# Mutating a nanobody against a response regulator domain

The target was a response regulatory domain-containing protein from an unclassified Candidatus Omnitrophota bacterium, possibly a single domain of a longer chain. The site comprised a helical surface and the adjoining loop and strand.

Target sequence: MSRKSVLVVDDDEGLLKTIKPVLLINGYSVLTATTGEKGIQIAKRQKPDLIVLDVILPGIKGRQVCQKLKEDSTTHTIPVIFLTAKDSPDDVKAELAAGAISHITKPFTNQKLLDEVKKALGS

Starting nanobody: EVQLVESGGGLVQAGDSLRLSCTASGRTSSISGTAWFRQAPGKEREFVSVIIWSFGLIDYADSVRGRFSISADSAKNTVYLQMNSLKPEDTAVYYCAVYLRPKYGASSFEEVFDHWGQGTQVTVSS

Folding the sequences together gives this model.
Amino acid sequence: MSRKSVLVVDDDEGLLKTIKPVLLINGYSVLTATTGEKGIQIAKRQKPDLIVLDVILPGIKGRQVCQKLKEDSTTHTIPVIFLTAKDSPDDVKAELAAGAISHITKPFTNQKLLDEVKKALGS
Amino acid sequence: EVQLVESGGGLVQAGDSLRLSCTASGRTSSISGTAWFRQAPGKEREFVSVIIWSFGLIDYADSVRGRFSISADSAKNTVYLQMNSLKPEDTAVYYCAVYLRPKYGASSFEEVFDHWGQGTQVTVSS
């Protein structure tokens, strides 16, 4: 009876400390990473059911992370939701082109996060 | 599989309005968004308007912004393009296209769309 697992990639450790308990209480397993490179490594090794990915990361950026995940046959089917402060139409089109299934605009409520996670996982 | 049928095209005069419809059939529950593109004779196909529910995206090409509006009726599996204040330069074949699921490696926004309709002709005379 494995829970659905969610990988959250964000360099903001305070945000991760906020998000992780919310997802855990709502029945998800949670993995975290503070860099895109570590996020890719965890995705390949642990094969989470969903990735929640900040667009702004140190080093490789979130859209590049998403592209790398989609290029790799072991991770390309894992849905990606972006976390972003940017919501212009051109930014959204770039998110689509990178292969994300949706996004959550910062700041966001716990309920918005849970709703988007639930939709992405089909539950 | 998804099948798309455009309708509502025709011959009108400058300043007139038309409403195009894009009706989907088949596995329509997988449709996450719909766009309109157009192609005038001798020109490349160009973006007109888009609605994508999963991103909350509604957008328009600059050449039509303020004149065209996109809307949806989910009960009928239909997306509309309301075209007001039509100009001769709006003359084109209009295509609808649907977004089903994420793709990577798209080099243009057009490439993210999975299925396309056959097109409907809009001709605007002066």

Residues are numbered sequentially along each chain, without an antibody numbering scheme. In the starting model, the nanobody's CDR2 lay across the target from Pro89 to His103, while CDR3 ran from Lys93 over the Gly99 loop to Lys70. All structures and binding outcomes here were computed, and none was measured. Each mutant was built from and compared with the parent, meaning the best design up to that point.

## 1. Phe55 to Arg

Changing CDR2 Phe55 to Arg was predicted to weaken binding greatly. The phenyl ring had sat among target Val92, Leu96, Ala100, Ile101, Ser102 and His103, and the mutant could not be placed reliably. This largely nonpolar patch probably offered little compensation for burying a charge.

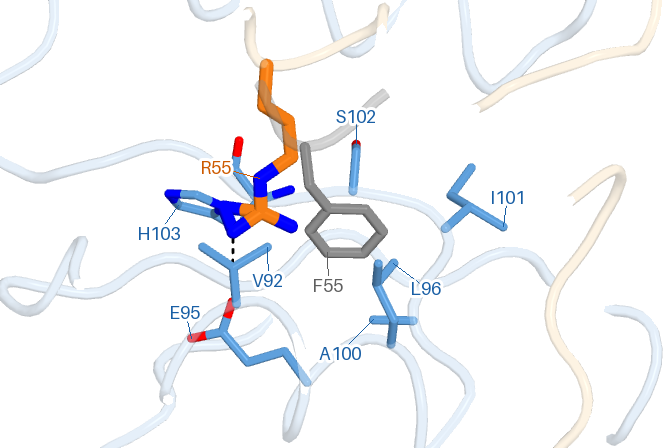
Phe55 to Arg near target Val92, Leu96 and Ile101, with the old side chain gray, the new one orange and target residues blue. Throughout, dashed lines are the polar contacts of just the one model drawn; the discussion ignores those that don't recur across predictions.

## 2. Phe55 to Tyr

Tyr in place of Phe55 was strongly disfavored by the calculation. Although the ring was preserved, no dependable binding mode emerged. The patch around target Val92 and Leu96 may have lacked either room or a hydrogen-bond partner for the added hydroxyl.

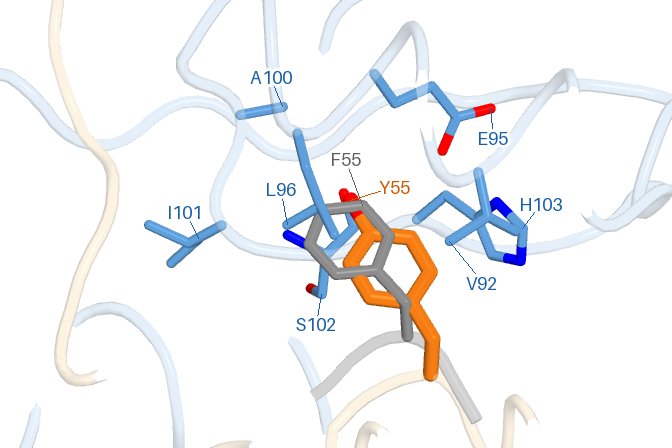
Phe55 to Tyr, with target Val92, Leu96, Ile101 and His103.

## 3. Ile52 to Ser

Mutating Ile52 to Ser in CDR2 was expected to reduce affinity. Ile52 had rested against target Leu96, and the mutant's position on the target was uncertain. A small polar side chain would presumably cover that leucine poorly.

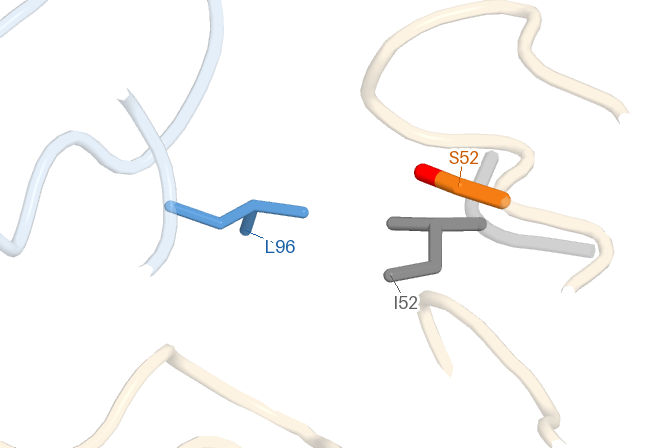
Ile52 to Ser beside target Leu96.

## 4. Gly105 to Ala

The CDR3 mutation Gly105 to Ala was predicted to stabilize the complex, and this mutant became the parent. Glycine had only grazed target Ala97, whereas alanine met Gln67 and Ala98. The methyl group plausibly filled a gap and stiffened the loop.

Binder Phe55 also reached target Glu95 and formed a backbone hydrogen bond to His103, and binder Tyr99 bonded to the backbone of target Ala100. Binder Pro102 and Tyr104 lost touch with target Ala100 and Lys70, respectively.

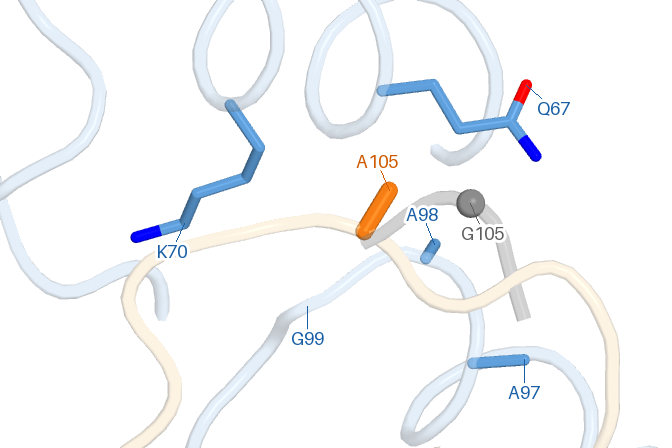
Gly105 to Ala, with target Gln67, Ala97 and Ala98.

## 5. Tyr99 to Arg

With CDR3 Tyr99 changed to Arg, the nanobody was predicted to bind more tightly, so Arg99 was carried forward. Like tyrosine, arginine lay against target Leu96 and hydrogen-bonded to the Ala100 backbone, but it also bonded to the Leu96 backbone. Its guanidinium group, with several donors, seemed well suited to the carbonyls exposed where the helix ends.

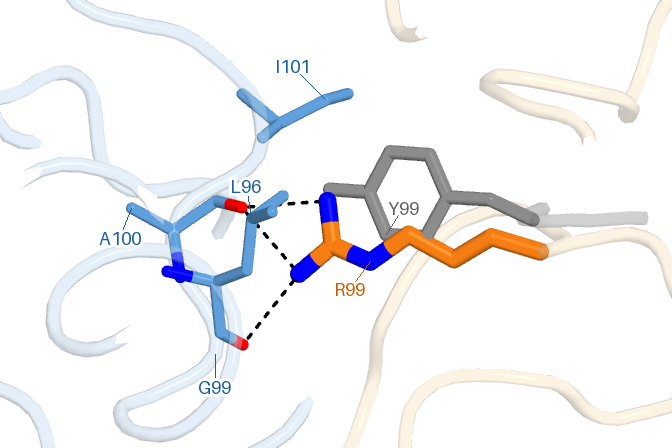
Tyr99 to Arg, with target Leu96, Gly99 and Ala100.

## 6. Phe109 to Gln

Replacing CDR3 Phe109 with Gln was expected to reduce affinity sharply. The ring had leaned on target Lys93, and without it the complex was poorly defined. A flexible amide was probably a weak substitute for a flat surface against the lysine's hydrocarbon stem.

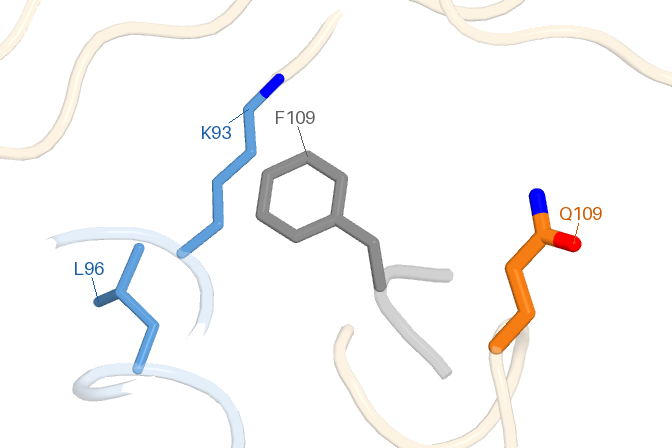
Phe109 to Gln, overlaid on the parent's pose, with target Lys93 and Leu96.

## 7. Leu57 to Val, Arg99 to Leu and Arg101 to Trp

Combining Leu57 to Val in CDR2 with Arg99 to Leu and Arg101 to Trp in CDR3 was predicted to be very harmful. Val57 still touched target Pro89 and Val92, Leu99 touched Leu96, and Trp101 touched Ile101. Gone, however, were the arginines' hydrogen bonds to the target backbone: Arg99 to Leu96 and Ala100, and Arg101 to Ala120.

Binder Lys103 also lost its bond to target His76, binder Ala105 left Ala98, and binder Asp59 approached the like-charged target Asp90. The missing hydrogen bonds were a likely cause, but no single mutation could be blamed.

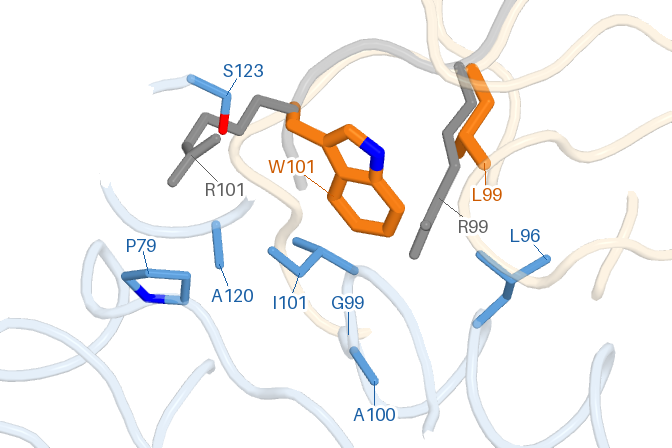
Arg99 to Leu and Arg101 to Trp, with target Leu96, Ala100, Ile101 and Ala120.

## 8. Tyr104 to Trp

Swapping CDR3 Tyr104 for Trp was predicted to be harmless but no real improvement, and the parent was retained. Tyrosine had contacted target His76, and the larger indole extended to Glu71 and Ser73 as well. Binder Ala105 gained a backbone hydrogen bond with target Lys70 but lost Ala98. These changes may have canceled, or this polar edge may have contributed little.

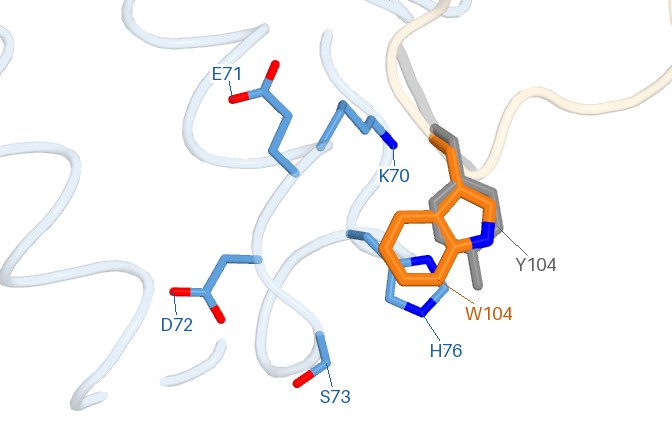
Tyr104 to Trp, with target Glu71, Ser73 and His76.

## 9. Ile52 to Val, Arg99 to Tyr and Lys103 to Tyr

The mutant carrying Ile52 to Val, Arg99 to Tyr and CDR3 Lys103 to Tyr was predicted to bind far more weakly. In the parent, Ile52 and Arg99 had covered target Leu96, Arg99 had bonded to the target backbone, and the Lys103 backbone had bonded to His76. The mutant found no convincing orientation. Reverting to Tyr99 undid an earlier gain, but the other mutations may have shared in the loss.

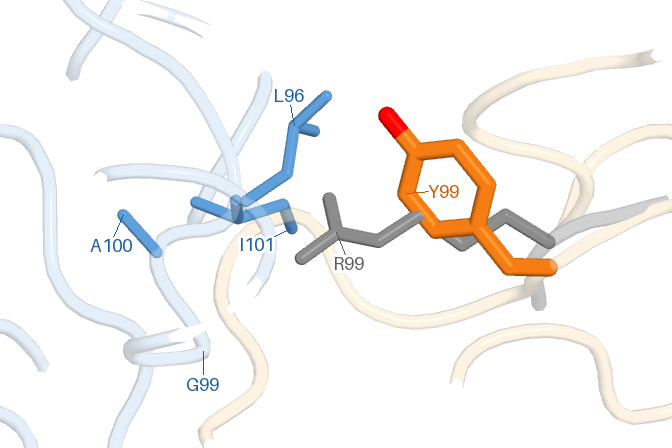
Arg99 to Tyr, superposed on the parent's pose, with target Leu96 and Ala100.

## 10. Lys103 to Pro, Val112 to Ile and Asp114 to Gly

Together, the CDR3 mutations Lys103 to Pro, Val112 to Ile and Asp114 to Gly were expected to enhance affinity, and all passed into the new parent. Pro103 gave up the backbone bond to target His76 and settled against Gly99 and Ile101, while binder Pro102 moved from those residues to Thr77. Ile112 touched target Leu96, where valine had touched both Leu96 and Ala97. Position 114 made no lasting contact before or after.

Binder Phe109 also gained target Leu96, and Tyr104 left His76. Consecutive prolines may have held the loop in a useful shape, though the mutations' effects could not be separated.

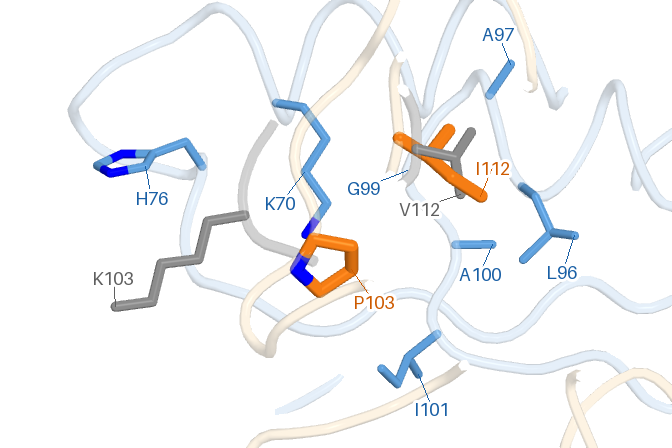
Lys103 to Pro and Val112 to Ile, with target His76, Leu96, Gly99 and Ile101.

## 11. Phe55 to His, Pro102 to Asn and Ile112 to Trp

Introducing Phe55 to His, Pro102 to Asn and Ile112 to Trp was predicted to destabilize the complex severely. No trustworthy arrangement remained to show the new contacts. The mutant put a polar ring in the Phe55 patch, removed the proline against target Thr77 and added bulk beside target Leu96, any of which could have mattered.

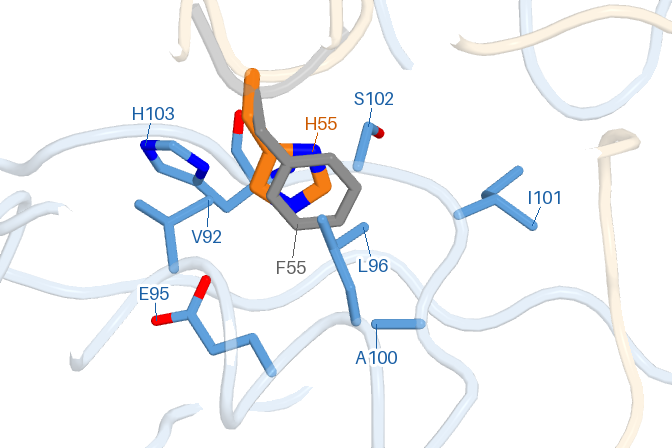
Phe55 to His, with target Val92, Leu96 and His103.

## 12. Phe109 to Asp

The calculation heavily disfavored Phe109 to Asp. The ring had by now spanned target Lys93 and Leu96, and the mutant could not be positioned with confidence. Although aspartate might in principle pair with the lysine, this result and the earlier Gln suggested that nonpolar coverage mattered more.

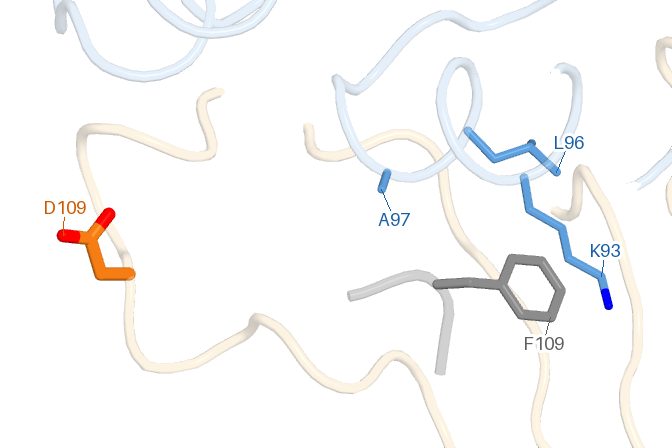
Phe109 to Asp, overlaid on the parent's pose, with target Lys93 and Leu96.

## 13. Phe55 to Asp

Putting Asp at Phe55 was expected to lower affinity substantially, again leaving the binding mode unresolved. A short carboxylate could hardly reproduce the ring's contacts with target Val92, Leu96 and Ile101. With Arg and Tyr also disfavored, the patch appeared to need a closely fitting, wholly nonpolar group.

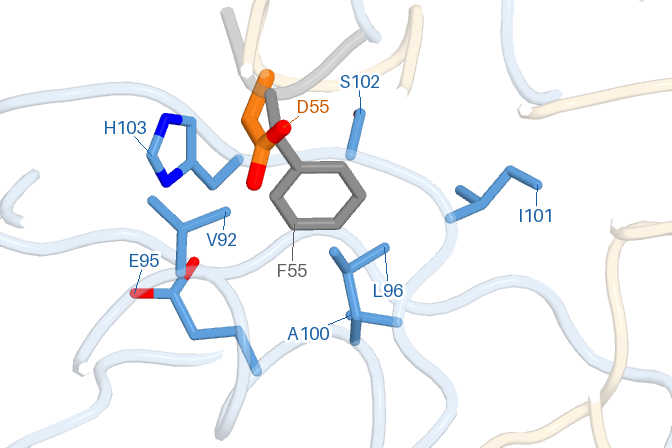
Phe55 to Asp, superposed on the parent's pose, with target Val92, Leu96 and Ile101.

## 14. Asp59 to Gly

The CDR2 mutation Asp59 to Gly was predicted to be highly harmful. Aspartate had formed a salt bridge with target Lys93, whereas glycine made no persistent contact, and the nanobody shifted. Binder Ser54 lost target Ser102 and its bond to the Ile101 backbone, and Phe55 moved from Val92 to Lys119. Binder Leu57 now met target His103, and framework Phe47 met Lys93. The salt bridge had probably kept CDR2 in register.

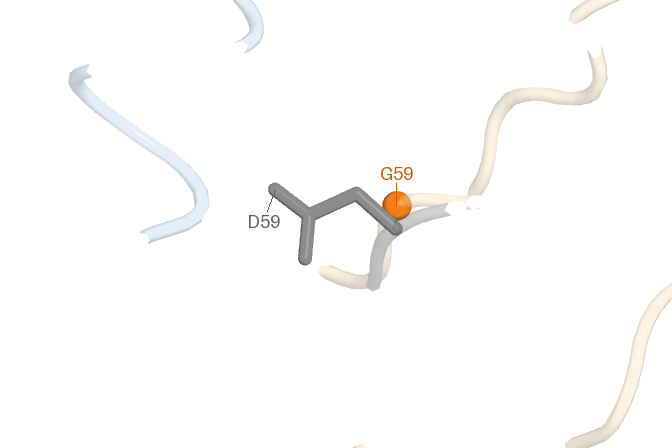
Asp59 to Gly, with the parent laid onto the new pose and no target residue close enough to draw.

## 15. Ile112 to Trp

On its own, Ile112 to Trp was predicted to weaken binding markedly. Tryptophan kept the contact with target Leu96, added Ala97 and hydrogen-bonded to the Leu96 backbone, while binder Asp59 gained Pro89. However, binder Arg99 lost its own bond to Leu96, and Pro102 left target Thr77. The indole may have competed with Arg99 and disturbed the loop, outweighing its extra contacts.

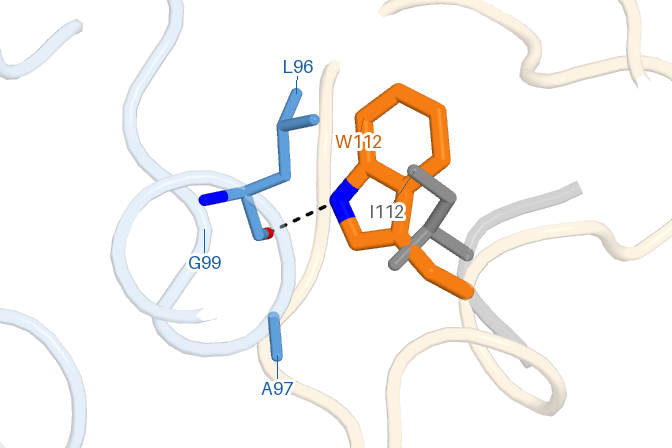
Ile112 to Trp, with target Leu96, Ala97 and Gly99.

## 16. Arg99 to Lys

Exchanging Arg99 for Lys was strongly disfavored by the calculation. Lysine preserved the charge and still lay against target Leu96, but bonded to neither the Leu96 nor the Ala100 backbone. Binder Pro102 and Phe109 lost target Thr77 and Leu96, respectively, while Asp59 gained Pro89. Arginine's advantage therefore seemed to come from its reach and hydrogen-bonding geometry more than its charge.

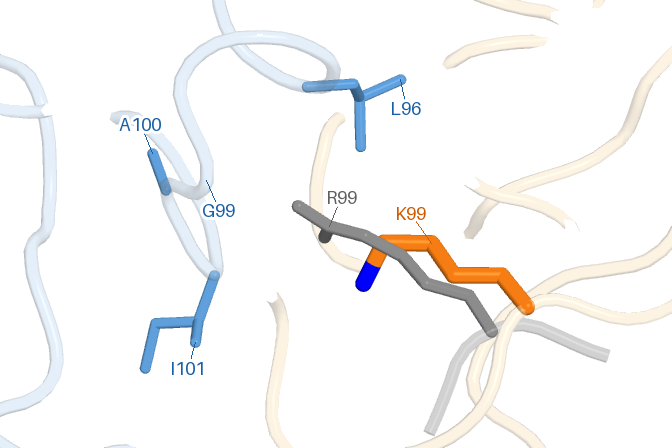
Arg99 to Lys, with target Leu96 and Ala100.

## The best design and what the target wants

Mutant 10 was the best overall, with a confidently modelled interface, and was predicted to bind far more tightly than the starting nanobody. It carried Tyr99 to Arg, Lys103 to Pro, Gly105 to Ala, Val112 to Ile and Asp114 to Gly.

Final sequence: EVQLVESGGGLVQAGDSLRLSCTASGRTSSISGTAWFRQAPGKEREFVSVIIWSFGLIDYADSVRGRFSISADSAKNTVYLQMNSLKPEDTAVYYCAVRLRPPYAASSFEEIFGHWGQGTQVTVSS

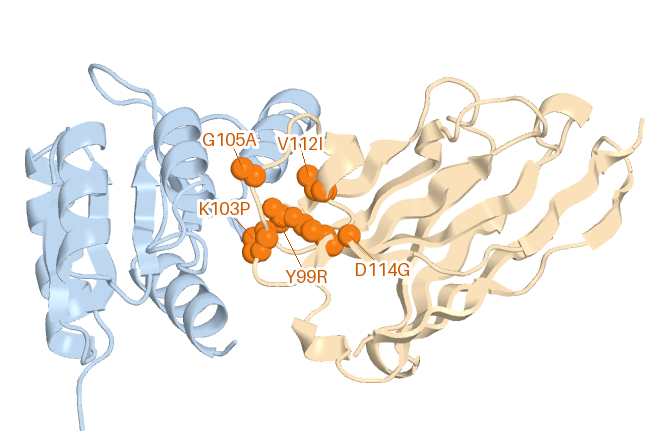
The final complex, with the target pale blue, the binder pale orange and side chains that differ from the start as orange spheres.

The predictions favored a nonpolar collar around target Leu96, formed by binder Ile52, Phe55, Phe109 and Ile112. They also favored precise polar anchors: binder Asp59 paired with target Lys93, and binder Arg99 bonded to the backbone of Leu96 and Ala100. Binder Ser54 and Arg101 supplied further bonds to the target backbone, though neither was tested alone. In CDR3, the small Ala105 was favored over glycine, Pro103 belonged to a favorable combination, and position 104 accepted either Tyr or Trp.

The calculations argued against polar or charged replacements at binder positions 52, 55 and 109, even Tyr at 55. They likewise disfavored removing Asp59, substituting Lys for Arg99, and crowding target Leu96 with Trp at 112.